# Side-chain changes in a minibinder against a Streptosporangiales N-acetyltransferase

Target N-acetyltransferase sequence, possibly a single domain: MRASDASQVLAIYQAGLDTGQASFETIAPSWEAFTAARLPHLRYVAADTGTGQVAGWVAASQVSARPVYAGVVEHSIYVHPGCQAHGIGRALLSAFIAAGEDAGVWTIQSGVFPENAASLALHQALGFRVVGTRERLGRHHGVWRDVLLIERRSDVTGA

Starting sequence of the 94-residue minibinder: SEDDERLEAFIAKLYEFKREDMEFVLVLDERDFDAMSVEELEREIKRYKRFMLRQRRKAEREGISEEDRKIALKIGFSVLEDYEDALEAWRRKQ

Modelled complex:
């Protein structure tokens, strides 16, 4: 992910938030806030080979500053609405998992709305499990939403 | 070494891909390899080699689906492009 990708990454982020199925957030952050919160070597885009346009992105944040959790990250993955049928999410998540293992990540965590069946199916296909349901965790557009806590434990890193 | 031979064979396989025949490529982090020291470049080159060898093992795994095999090859190709740029920058510092 490059600084020149900023406008496209944030536009894809905003498009995902506008679906109401991606996150409790409703407005994408500034590029400065986005990069300050994400690990520099665990931020990828998929770029269309014909146009060079960003088709999707994946990035990770450290879940804790405590050294005992150094290999635990939270991730976000977003695909451009016009690109969702082309296996881009699967490629991005596969590359992110592999890069994370190389960087010492042993656990990837995320929150997913139960209604986001496509995201849940993608993550489960790549070895994420549902750890539990966090019931009515927050209000989103006036509605209480459950959140599934999903997690993938590496068979390679920290084995 | 045995890993070097496996890597060379995998790279030769990746050269069979045409970039224009891929629907998309993965873009890794922005890197200024010319700004790196020789030691930093050598660490990154080793990291890229290890990453490609991991993708090779995934692509060659018994029972892998065709979809997953293609994904491993696409990731390998994307890493190969950065590996070649890093290696060229390293050569310029010799």
């Amino acid at each position: 992910m490059r600084a020149s990708d900023a406008s496209q990454v944030l536009a894809i982020y905003q498009a995902g938030l506008d679906t109401g199925q991606a996150s409790f957030e409703t407005i994408a952050p500034s590029w400065e806030a986005f990069t300050a919160a994400r690990l520099p070597h665990l931020r990828y885009v998929a770029a269309d080979t014909g146009t060079g346009q960003v088709a999707g992105w994946v990035a990770a944040s450290q879940v804790s500053a405590r050294p005992v959790y150094a290999g635990v990250v939270e991730h976000s993955i977003y695909v451009h609405p016009g690109c969702q049928a082309h296996g881009i999410g699967r490629a991005l998540l596969s590359a992110f998992i592999a890069a994370g293992e190389d960087a010492g990540v042993w656990t990837i965590q995320s929150g997913v709305f139960p209604e986001n069946a496509a995201s849940l199916a993608l993550h489960q296909a790549l070895g994420f499990r549902v750890v539990g349901t966090r019931e009515r965790l927050g209000r989103h557009h006036g509605v209480w939403r459950d959140v599934l806590l999903i997690e993938r434990r590496s068979d390679v890193t920290g084995a | 070494s045995e890993d070097d031979e496996r890597l060379e064979a995998f790279i030769a396989k990746l050269y069979e891909f045409k970039r224009e025949d891929m629907e998309f490529v993965l873009v890794l982090d922005e890197r200024d390899f010319d700004a790196m020291s020789v030691e930093e470049l050598e660490r990154e080159i080793k990291r890229y080699k290890r990453f490609m060898l991991r993708q090779r093992r995934k692509a060659e795994r018994e029972g892998i689906s065709e979809e997953d095999r293609k994904i491993a090859l696409k990731i390998g190709f994307s890493v190969l492009e950065d590996y070649e740029d890093a290696l060229e920058a390293w050569r310029r510092k010799q």

All structures and effects on binding were computed, and none was measured experimentally.

The site comprised a strand edge, a neighbouring helix and the N-terminus of the target. The binder's first strand, F24 to L28, formed backbone hydrogen bonds with target M1, V45 and A47, and the preceding loop bonded to target T49. The binder's second and third helices lay against the target helix, covering A91, A95 and A98, with salt bridges to target R90 and D102 at either end. Each trial was built on and compared with the incumbent, the best design up to that point.

## Trial 1: I to W at position 71

When I was changed to W at position 71, predicted binding went down. In the binder's third helix, I71 had rested against target R90 and A91. The tryptophan touched target G87 and A91 instead, and binder I75 lost contact with target S94. The bulky indole may have disturbed the fit between the helices.

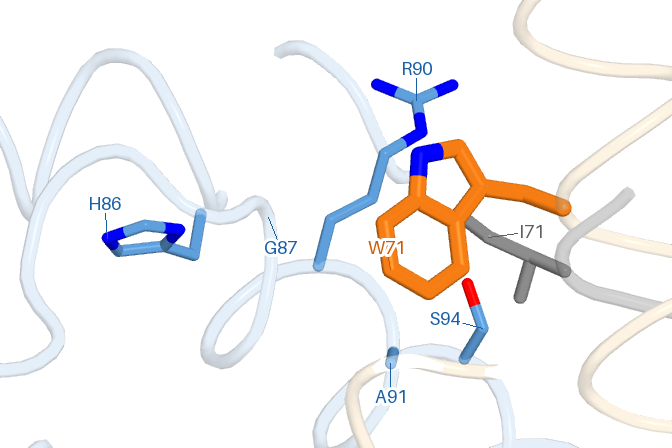
I to W at position 71, with the old side chain in gray, the new one in orange and target residues including G87, R90 and A91 in blue. In every panel, a dashed line is a polar contact in that particular model; some don't hold up in repeat predictions, and the text doesn't count them.

## Trial 2: I to F at position 75

The variant with I to F at position 75 was predicted to bind far less strongly than the incumbent. Binder I75 had sat against target S94 and A95, whereas the variant could not be placed reliably on the target. An aromatic ring may be too large here, although no dependable contacts were available to confirm this.

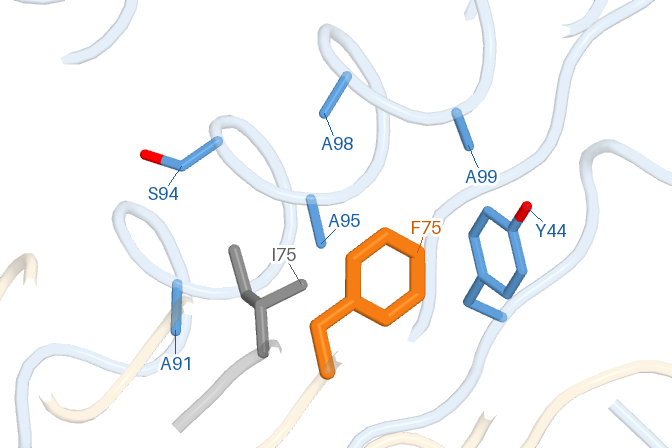
I to F at position 75, with target A91, S94, A95 and A98.

## Trial 3: E to D at position 23 and F to Y at position 77

Incorporating E to D at position 23 and F to Y at position 77 boosted predicted affinity. Binder loop residue 23 kept its backbone hydrogen bonds to target T49, and residue 77, in the third helix, had no stable target contact in either form. The contacts did not explain the gain, and neither change was tested alone. Both were carried forward.

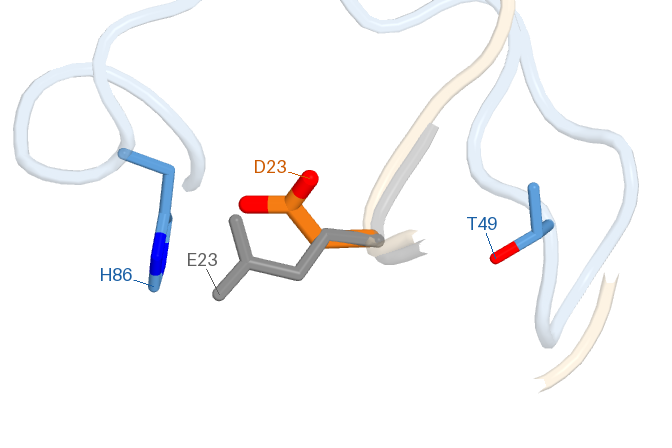
E to D at position 23, with target T49 and H86.

## Trial 4: R to H at position 31 and Q to M at position 55

Changing R to H at position 31 and Q to M at position 55 left the modelled interaction about the same. Binder loop residue 31 gave up a marginal contact with target H41, while residue 55, in the second helix, only grazed target A98 before and after. Both positions appeared peripheral, and the incumbent was retained.

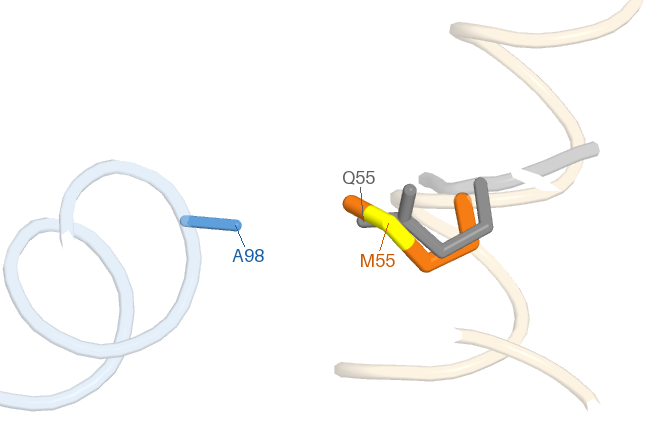
Q to M at position 55, with target A98.

## Trial 5: K to F at position 58

With K changed to F at position 58, the predicted interaction was undermined. The lysine, in the binder's second helix, had brushed target S94 and A98, while the phenylalanine found no steady partner. Elsewhere, binder D68 gained packing against target R90, and binder D29 lost it against target H41. Replacing a charge with an unpartnered hydrophobic ring may have been the cost.

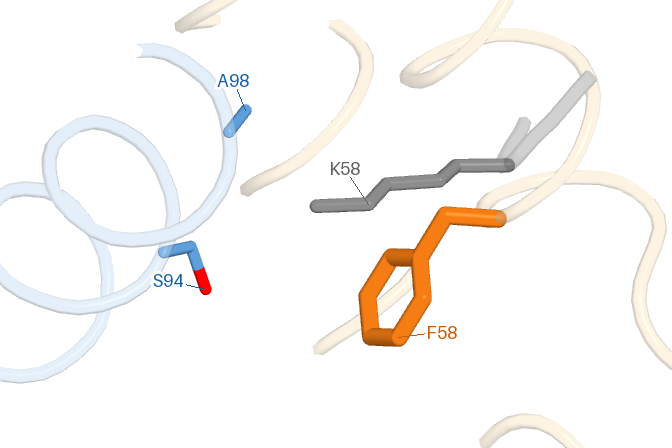
K to F at position 58, with target S94 and A98.

## Trial 6: D to P at position 23

When D was changed to P at position 23, computed binding fell. The backbone hydrogen bonds to target T49 persisted, so the contacts offered no explanation. Proline's restricted backbone may suit this loop less well than that of aspartate.

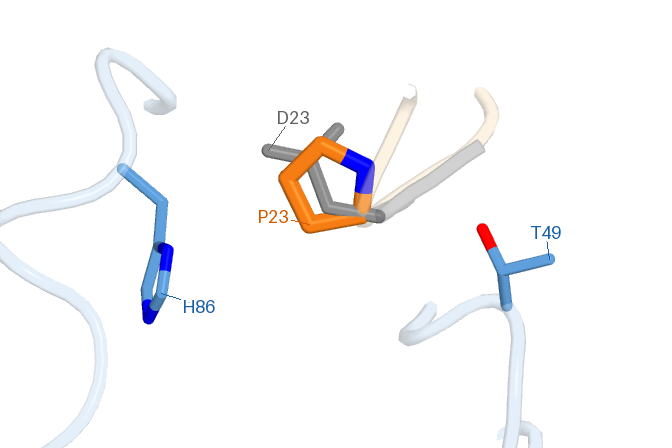
D to P at position 23, with target T49 and H86.

## Trial 7: E to K at position 30

The variant with E to K at position 30 was predicted to bind far more strongly than the incumbent. The glutamate, in the loop after the binder's first strand, had lain against target R2 and hydrogen-bonded to the backbone of target A3. The lysine merely skimmed target M1. However, binder F24 gained packing against target A46 and a backbone hydrogen bond to target T49, and binder L26 reached target Y44. Releasing the loop may have let the strand seat better. The change was carried forward.

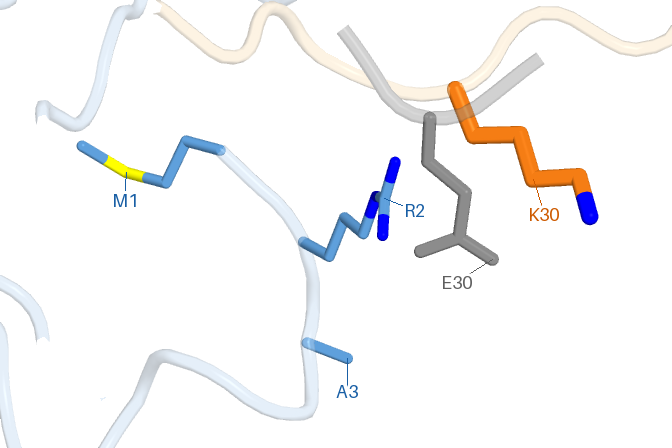
E to K at position 30, with target M1, R2 and A3.

## Trial 8: V to Q at position 27

Incorporating V to Q at position 27 sharply reduced predicted affinity. This strand residue kept its backbone bonds to target M1 and V45, but its packing moved from target R2 and V45 to A47. Binder F24 also lost its bond to target T49. Valine is compact, nonpolar and strand-favoring, which probably suited this site better than a long polar chain.

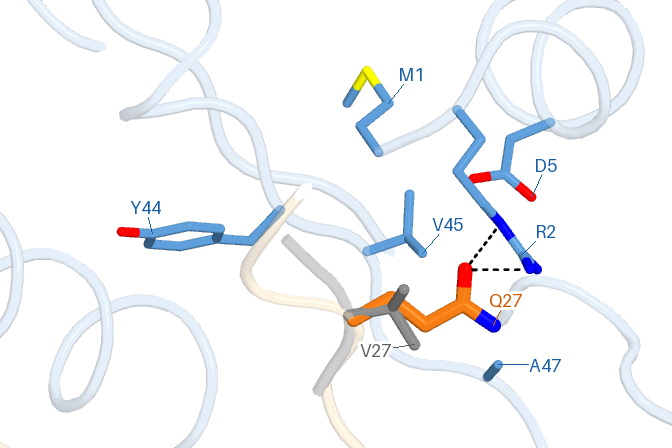
V to Q at position 27, with target M1, R2, V45 and A47.

## Trial 9: S to N at position 78

Changing S to N at position 78 greatly weakened the modelled interaction. The serine, in the binder's third helix, had nestled against target Y44 and hydrogen-bonded to it, whereas the asparagine made no lasting contact. Binder L26 also parted from target Y44, and binder L28 lost its backbone bond to target M1. The larger amide may not have fitted beside the tyrosine.

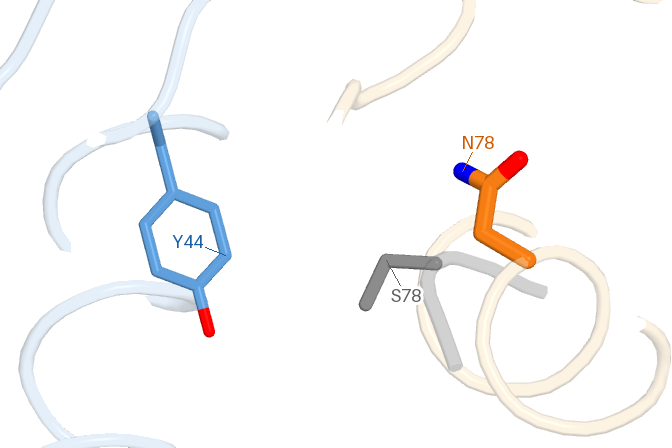
S to N at position 78, with target Y44.

## Trial 10: F to M at position 24

With F changed to M at position 24, the predicted interaction was severely undermined. At the start of the binder strand, the ring had spanned target A46, I88 and A91. Methionine no longer reached A91, and binder L26 lost contact with target L92. A broad, rigid ring seemed to fill this hydrophobic patch better than a flexible chain.

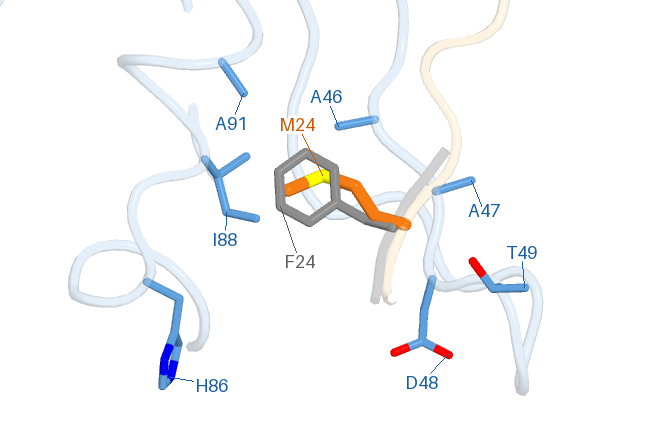
F to M at position 24, with target A46, I88 and A91.

## Trial 11: L to I at position 28

When L was changed to I at position 28, predicted binding dropped steeply. The residue still bonded to the backbone of target M1 and touched target Y44. At the strand's other end, however, binder F24 left target A46, T49 and A91 for D48 and A55. Branching next to the backbone may have shifted the strand.

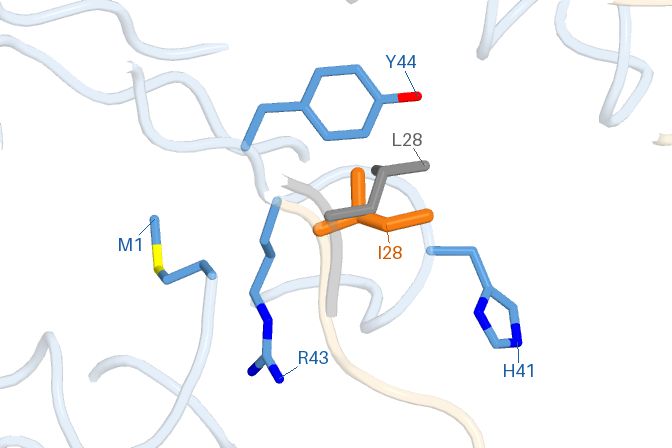
L to I at position 28, with target M1 and Y44.

## Trial 12: D to G at position 23 and D to N at position 68

The variant with D to G at position 23 and D to N at position 68 was computed to bind far less strongly than the incumbent. Binder G23 kept its backbone bonds to target T49, but its neighbours M22 and F24 lost theirs. In the third helix, the salt bridge from residue 68 to target R90 became a hydrogen bond. Loop flexibility, lost charge or both could have been responsible.

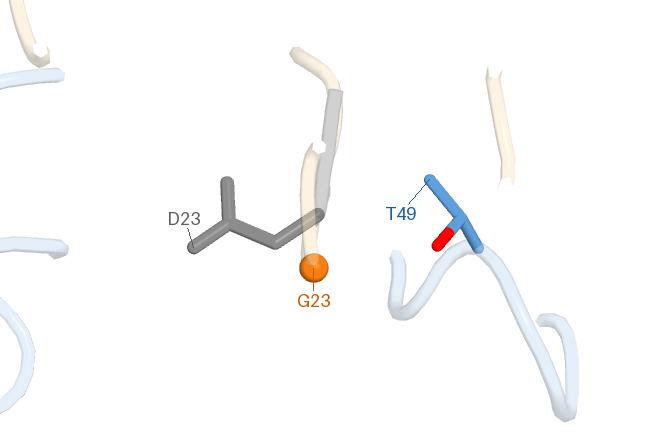
D to G at position 23, with target T49.

## Trial 13: D to N at position 68

Incorporating D to N at position 68 alone greatly reduced predicted affinity. The salt bridge to target R90 dwindled to a faint contact, and binder R47 lost its bridge to target D102. Because the two side chains are similar in size, charge was the likely requirement. This change sufficed for a large loss, leaving the effect of glycine at position 23 unresolved.

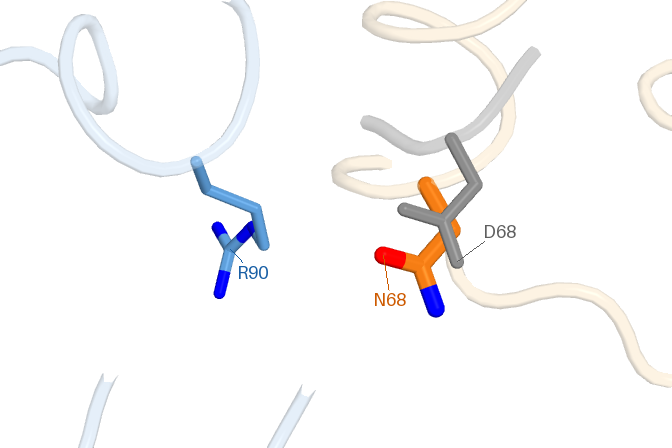
D to N at position 68, with target R90.

## Trial 14: R to Q at position 54

Changing R to Q at position 54 made the modelled interaction much weaker. The arginine, in the binder's second helix, had formed a salt bridge with target D102, while the glutamine only grazed target A98. Binder F24 and L26 also lost contacts. The shorter, neutral side chain probably anchored this end of the interface less well.

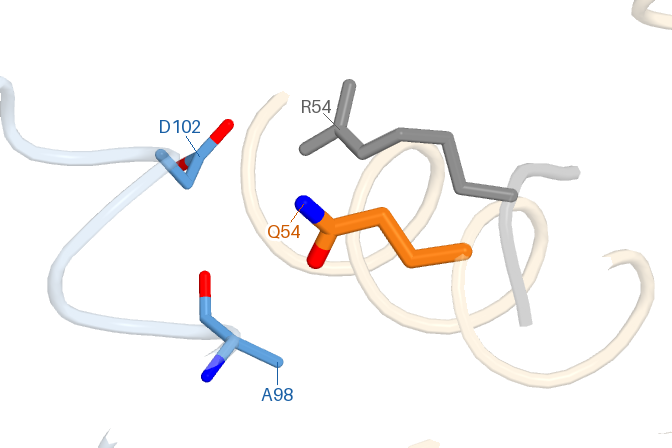
R to Q at position 54, with target A98 and D102.

## Trial 15: L to P at position 28

With L changed to P at position 28, the predicted interaction was reinforced. Proline preserved the contacts with target M1 and Y44 and added a backbone hydrogen bond to target R2. Binder D29 gained a bond to the backbone of target M1, and binder K30 settled against target R2. Meanwhile, binder L26 moved from target Y44 to A91, and binder S78 lost its hydrogen bond to target Y44. Unlike isoleucine, proline may have fixed the strand's end in a shape suited to the target's N-terminus. The change was carried forward.

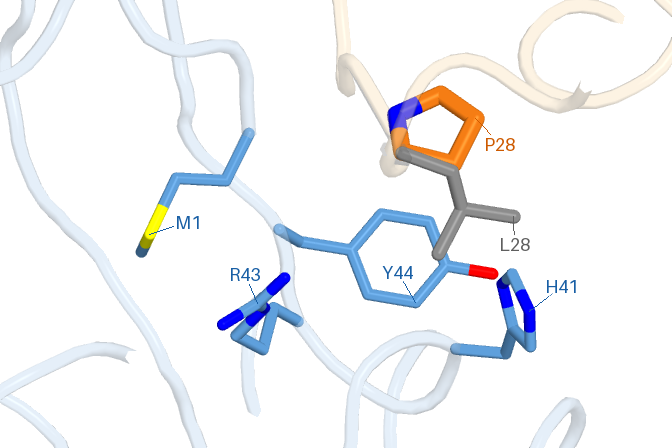
L to P at position 28, with target M1 and Y44.

## Trial 16: F to Q at position 51

When F was changed to Q at position 51, predicted binding stayed about level. The phenylalanine, in the binder's second helix, had lain against target A98 and D102. Glutamine lost the A98 contact but added a hydrogen bond to D102, which may have compensated. The incumbent was retained.

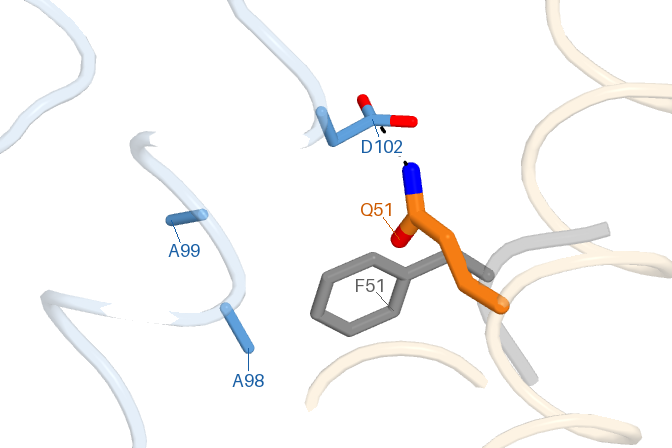
F to Q at position 51, with target A98, A99 and D102.

## The resulting design

The best design came from trial 15 and was predicted to bind far better than the start. It carried E to D at position 23, L to P at position 28, E to K at position 30 and F to Y at position 77.

Final sequence: SEDDERLEAFIAKLYEFKREDMDFVLVPDKRDFDAMSVEELEREIKRYKRFMLRQRRKAEREGISEEDRKIALKIGYSVLEDYEDALEAWRRKQ

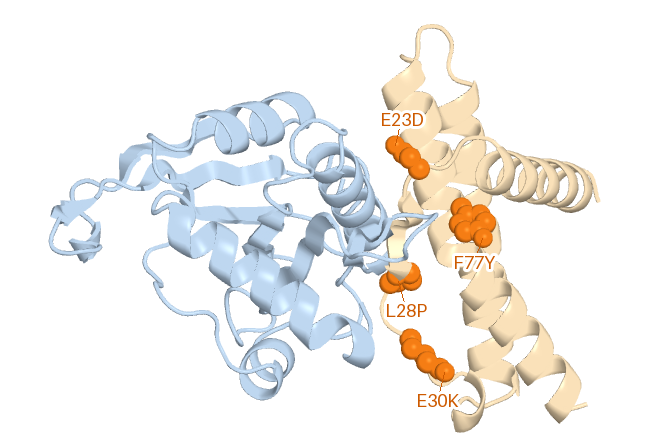
The whole final complex, with the target in pale blue, the binder in pale orange and side chains that differ from the start as orange spheres.

## What the target wants from a binder

The predictions favored a binder strand paired along target V45 to T49, with an aromatic F24 on the hydrophobic patch, a nonpolar L26 beside it and a compact V27. Near the target's N-terminus, they preferred proline to leucine at binder position 28, and lysine to glutamate at position 30.

In the binder helices, they favored aliphatic I71 and I75, a small S78, and an acidic D68 facing target R90. Arginine was preferred to glutamine at position 54, although binder R47 supplied the bridge to target D102 in the final model. Position 51 accepted either phenylalanine or glutamine.

The predictions argued against aromatic replacements at binder positions 58, 71 and 75, loss of charge at 54 or 68, and amides at 27 or 78. They also disfavored proline at 23, methionine at 24 and isoleucine at 28.